The target is a zinc-dependent peptidase from Acidobacteriota.

Target sequence: MNVRLLGLGEVPPKLAEAVLAGLPRPFSGGEIGRLAVSLERCYDRTRAQVDAACLIEQVPEPEPDWSALALTGVDLFMPALTYVFGVSHLGGRRGIVSWFRLHPEEEDADTQARFTRRITTEVVHELGHGMGLVHCVVPDCAMHRSLWPEGVDLKRPEYCPACLATLTSL

Starting binder: MYELTLDIEVKDRELELEAIVYDIETGKPAKLLKFQGISYLESPSLSKEEVEEISKQYLEIASNSLGVSEDKIEVVATLNQ

The predicted pose of the binder on its target:
């Protein structure tokens, strides 16, 4: 499975490259591009956030052997939720990840590495949904549900053996 | 025919929500949104009216994403609080 990582807004090139390079099996390669869409249609001025359900419909449908994932620094929401880290079409090979809520609070020599790992973990999570995986009960699986940035730190940017077996049997 | 399952959990004024659409004929997940997020509530619980509004908002999302009318989607909301 190849991954098209689509930058929306200002995305540091080194961050996008690191995320793509950090993807586990079954992802074997990919490319970095841009999602050239206007946020105005999906922007909520009162919240200062972008409606994730609106925005994901603007992510191009990928070719059969590809997944498309938009990566952005804008804050996202879904109805009834204050924020989301990401959203995906289940089995639809399209998703979005926002790093807006993933910034580490502590600033030290390892801050950038922790930030990149959080983003990569959530990208792997949304890519898993795009391939049809649901949430997993295994605590360190990328498919385990994370509601907080620190909870993301408890996971690996990898699928557990059961989830990986499901992906390879599809 | 589709079923939108909303799994809503409230714990310590924190709202968690999961929405999955299934194709009833196959029993498999349909193309629909999955997400991770949270909300903080002013009240320790959600009212029936609040659950109904959430259900309506997610039904509209499911209808738009699948390209089918809302009457083709059954909503099952489960609230744990």

Every structure and every effect on binding described here was a computational prediction, not a measurement.

## Mutant 1

The binder replacements L32->F and S65->T were expected to enhance affinity greatly. Loop residue 32 kept its backbone hydrogen bond with target L90, while helix residue 65 only grazed target E57 and now H89. Binder K31 lost contact with target H89 and its proximity to the like-charged R94. Less repulsion may have helped, but the contacts hardly explained so large a gain. Both replacements were kept.

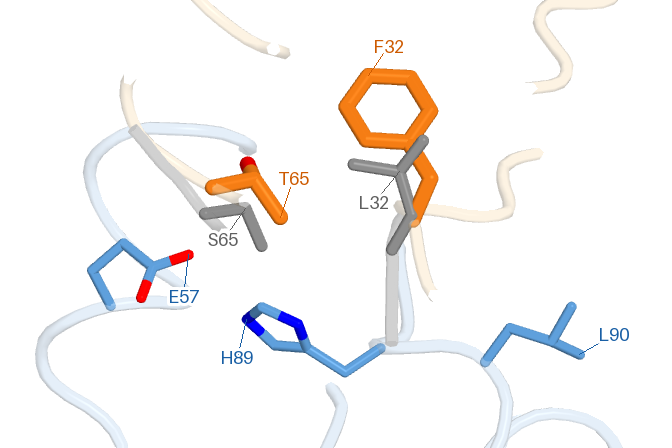
L32->F and S65->T with target E57, H89 and L90, showing old side chains in gray, new ones in orange and the target in blue. Each close-up shows one of several predicted models, with close polar atoms joined by dashes; a bond that most other predictions lack is treated as absent in the text.

## Mutant 2

With F32->M, Q36->K and Y40->L, the binder ranked far worse than the best design so far. Strand residue Q36 had hydrogen-bonded to target E122, H125 and the backbones of F85 and S146. Lysine traded that network for a salt bridge to E122 and approached the target's positive K155, probably a poor exchange. L40 lost tyrosine's packing on target W148, while M32 kept its backbone bond.

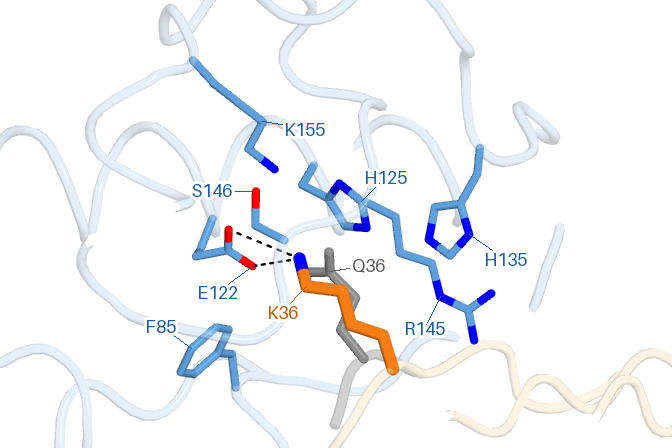
Q36->K with target F85, E122, H125, H135, R145, S146 and K155.

## Mutant 3

Predicted affinity was essentially unchanged by L15->S and Q57->N. Strand residue 15 only brushed target A80 and L81 either way, and helix residue 57 still rested on target P79. With so little altered at those sites, the pair appeared harmless, but was not adopted.

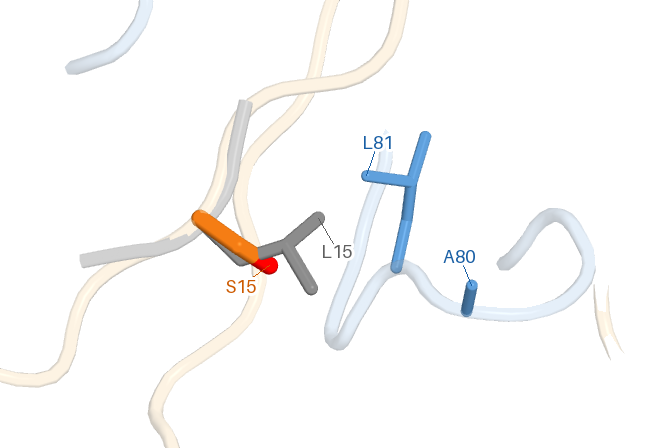
L15->S with target A80 and L81.

## Mutant 4

Next came K34->Q, Q36->D, I38->N and S39->G, all in one binder strand, which together outperformed the best design so far in silico. D36 kept the backbone bond to target F85, hydrogen-bonded to H125 and H135, and formed a salt bridge with R145. An acid plausibly suited this histidine-rich site despite the target's nearby E126. Q34 preserved lysine's contacts, N38 lost target W148, and G39 gave up serine's hydrogen bonds to target A80 and T82. All were carried forward, with no way to divide the credit.

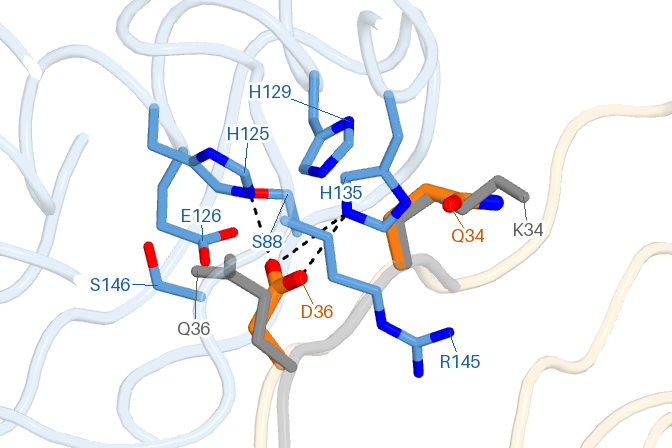
Q36->D and K34->Q with target S88, H125, E126, H129, H135, R145 and S146.

## Mutant 5

F35->N with Y40->L was predicted to be harmful. The binder's F35 had lain against a hydrophobic patch of target M78, L81, V84 and V87. Asparagine retained only V84, and new hydrogen bonds to target R145 apparently did not compensate. L40 preserved tyrosine's contacts with target T82, making position 35 the likelier cause.

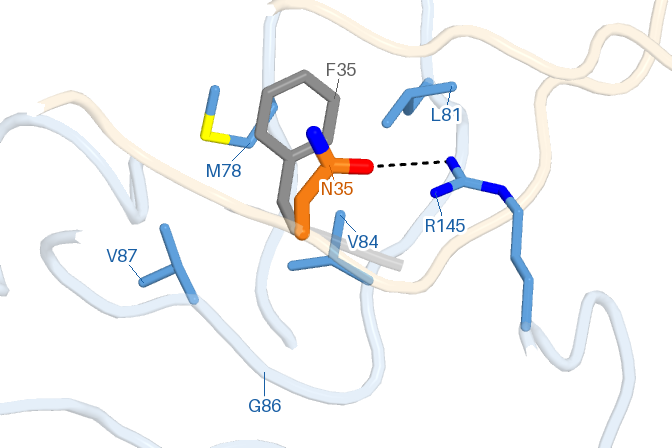
F35->N with target M78, L81, V84, G86, V87 and R145.

## Mutant 6

After D36->Y and Y58->V, predicted affinity was much lower. Y36 leaned on target H135, R145 and L147 but lost aspartate's hydrogen bonds and salt bridge. In the binder's helix, Y58 had covered target M78 and P79 and hydrogen-bonded to the P79 backbone, whereas the shorter valine made no lasting contact. Either loss could have mattered.

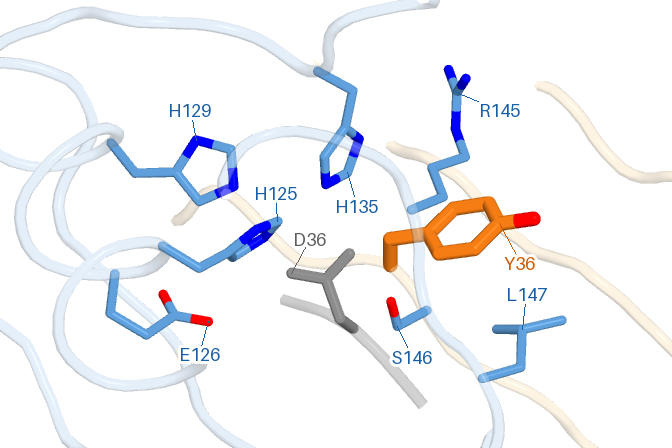
D36->Y with target H125, E126, H129, H135, R145, S146 and L147.

## Mutant 7

The combination of E16->L, L17->A, E18->L and D36->E underperformed in silico. The longer E36 gained hydrogen bonds to target G86 and H129, but lost the R145 salt bridge and sat near the acidic E122 as well as E126. Charge placement may have counted for more than extra bonds. On the binder's neighboring strand, residues 16 and 17 kept their contacts, and L18 settled against target R145.

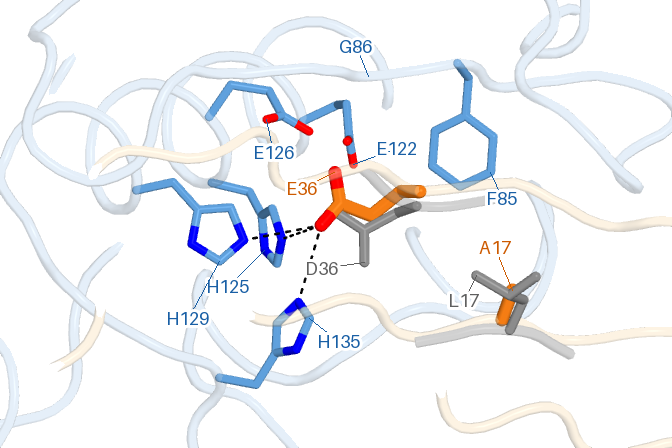
D36->E and L17->A with target F85, G86, E122, H125, E126, H129 and H135.

## Mutant 8

E16->D, F32->R and F35->K were expected to reduce affinity sharply. K35 lost target V87 and brought a positive charge to the hydrophobic patch, close to target R145, which probably hurt. D16 exchanged packing on target L147 for a salt bridge with R145, and R32 added packing on target L90, but these did not rescue the mutant.

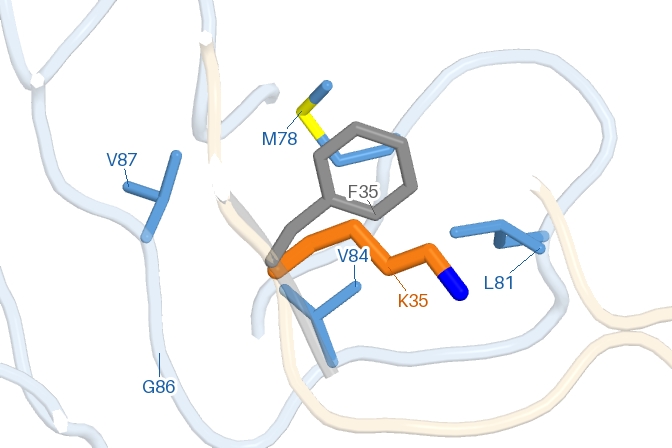
F35->K with target M78, L81, V84, G86 and V87.

## Mutant 9

The mutant carrying G37->F and Y58->I ranked far worse. It could not be placed reliably on the target, so its contacts were unknown. The binder's G37 had sat just beside target L81, Y83, V84 and L147, where a ring might not fit, and isoleucine could not supply Y58's hydroxyl. Both explanations remained conjecture.

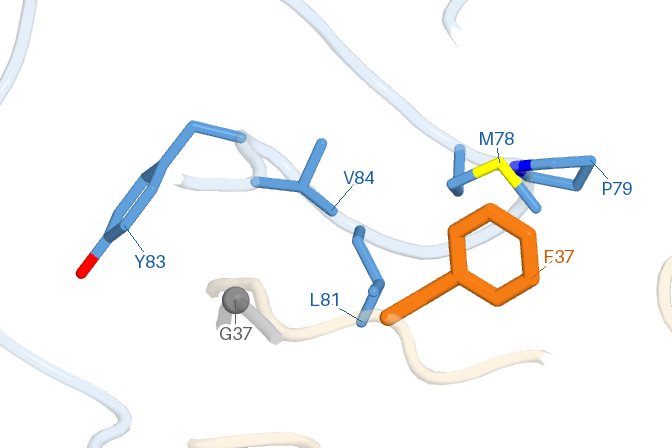
G37->F, laid onto the earlier design's pose, with target M78, P79, L81, Y83 and V84.

## Mutant 10

Pairing E16->W with F32->L was predicted to be very harmful. W16 packed against target R145 and L147, while binder L17 lost its backbone hydrogen bond to R145. L32 still bonded to the target L90 backbone. Undoing part of mutant 1 may have contributed, but the contacts did not settle the cause.

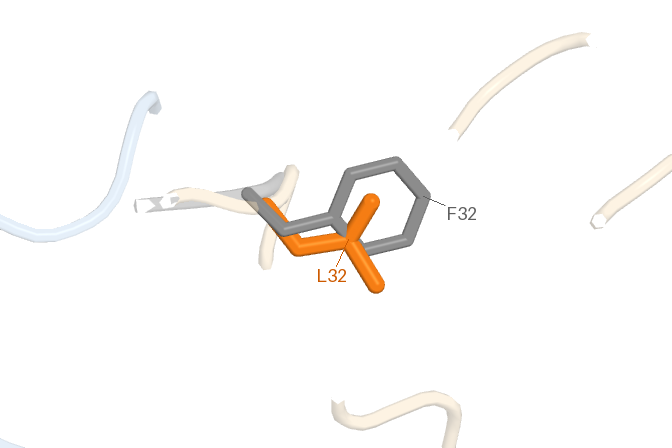
F32->L, with no target residue close enough to be drawn.

## Mutant 11

V21->A, N38->I and E42->S together ranked better than the best design so far. The restored I38 kept the backbone bonds to target T82 and Y83 and packed between Y83 and W148, a setting that plausibly suited a hydrophobic side chain. Binder E18 also regained a hydrogen bond to target H135. Residues 21 and 42 had no stable target contact, though indirect effects were possible. All three replacements were retained.

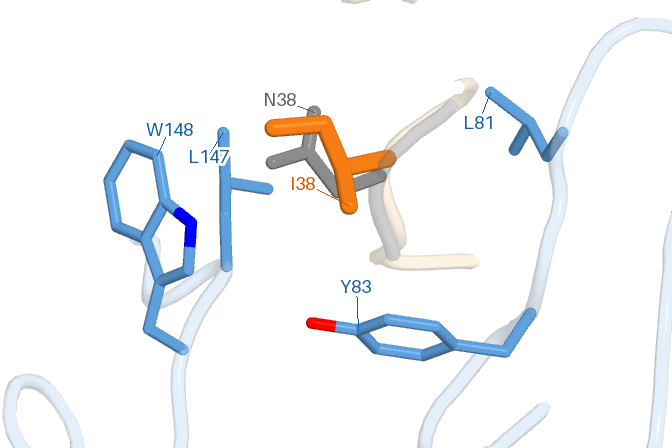
N38->I with target L81, Y83, L147 and W148.

## Mutant 12

With F32->W, Q34->T, D36->Y and G37->M, predicted affinity was far lower. Binder positions 32, 34 and 36 lost their backbone bonds to target L90, S88 and F85, respectively, and aspartate's polar network vanished. M37 reached target M78, L81 and V84, but added bulk may have pried the paired strands apart.

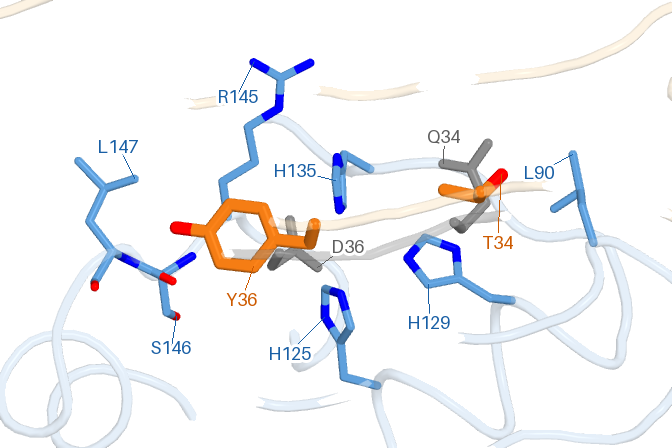
D36->Y and Q34->T with target L90, H125, H129, H135, R145, S146 and L147.

## Mutant 13

E16->D, I38->L and Y58->E underperformed by a wide margin in silico. D16 preserved glutamate's contacts, and L38 shifted from target W148 to L147. The clearest loss was in the binder's helix, where E58 only skimmed target M78 and abandoned P79, and I61 left target A53. A charged side chain seemed a poor substitute for the ring on this nonpolar surface.

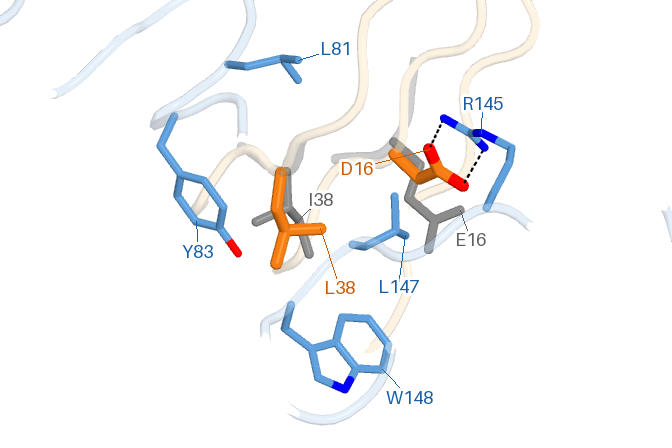
I38->L and E16->D with target L81, Y83, R145, L147 and W148.

## Mutant 14

The set E14->P, L15->R, G39->D and Y40->F was expected to reduce affinity. P14 gained packing on target L147 and W148, and F40 on Y83. However, R15 lost leucine's contact with target A80, residue 40 lost its backbone bond to T82, and D39 put a charge against the nonpolar A80 and L81. Those costs may have outweighed the new packing.

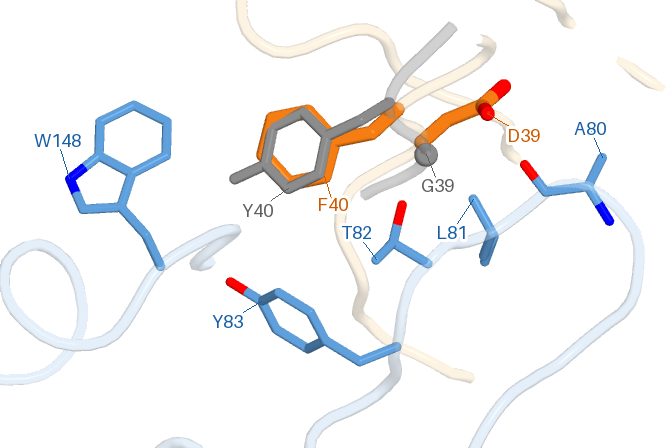
Y40->F and G39->D with target A80, L81, T82, Y83 and W148.

## Mutant 15

With E18->D, L33->F, D36->A and Y40->K, the binder ranked worse. A36 lost aspartate's bonds, although D18 formed its own salt bridge with target R145. F33 left leucine's hydrophobic site on target A53, I56 and V87, binder Q34 lost its backbone bond to S88, and K40 stopped packing on T82. The strand as a whole appeared less well seated.

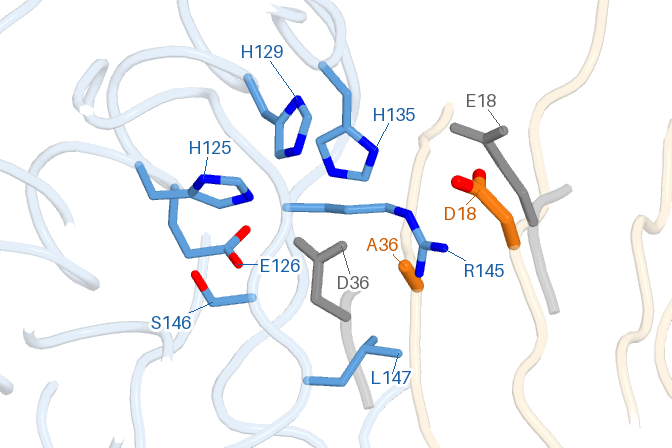
D36->A and E18->D with target H125, E126, H129, H135, R145, S146 and L147.

## Mutant 16

L17->I, F35->V, I38->R and Y40->E were predicted to be strongly harmful. The smaller V35 lost target L81 and V84, though I17 reached L81. R38 set a charge among target Y83, L147 and W148, E40 lost packing on T82, and binder D36 lost its R145 salt bridge. Thinner hydrophobic coverage was one plausible cause.

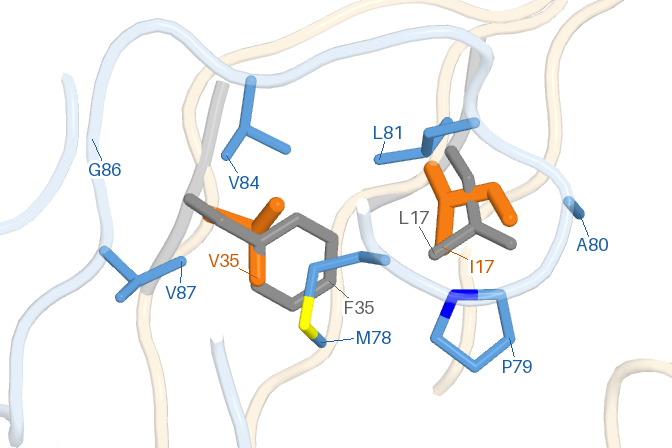
F35->V and L17->I with target M78, P79, A80, L81, V84, G86 and V87.

## What the predictions favored

Mutant 11 was the best design overall and ranked far better than the start. It carried V21->A, L32->F, K34->Q, Q36->D, S39->G, E42->S and S65->T.

Final binder: MYELTLDIEVKDRELELEAIAYDIETGKPAKFLQFDGIGYLSSPSLSKEEVEEISKQYLEIASNTLGVSEDKIEVVATLNQ

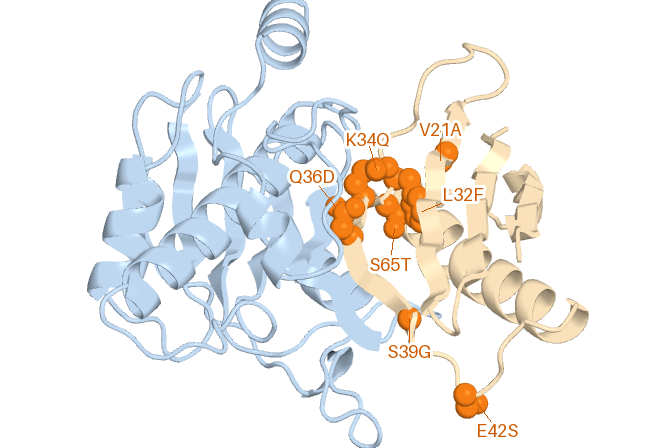
The whole final complex, with the target pale blue, the binder pale orange and side chains differing from the start as orange spheres.

Because replacements always came in groups, the preferences at single positions were inferences. The predictions favored a binder strand pairing with the target backbone through positions 32, 34, 36, 38 and 40. Along it, they favored hydrophobic side chains: leucine at 33 for target A53, I56 and V87, phenylalanine at 35 for M78, L81, V84 and V87, and isoleucine at 38 for Y83 and W148. Position 36 did best with a short acid reaching target H125, H135 and R145, while the binder's Y58 supplied a ring and a hydrogen bond at the target's M78 and P79 loop. Phenylalanine at 32 was also favored, for unclear reasons.

The predictions argued against small or polar residues at 35, bulk at 37, losing tyrosine at 58, and moving or removing the charge at 36. Extra contacts generally did not pay when strand pairing or hydrophobic packing was lost along the way.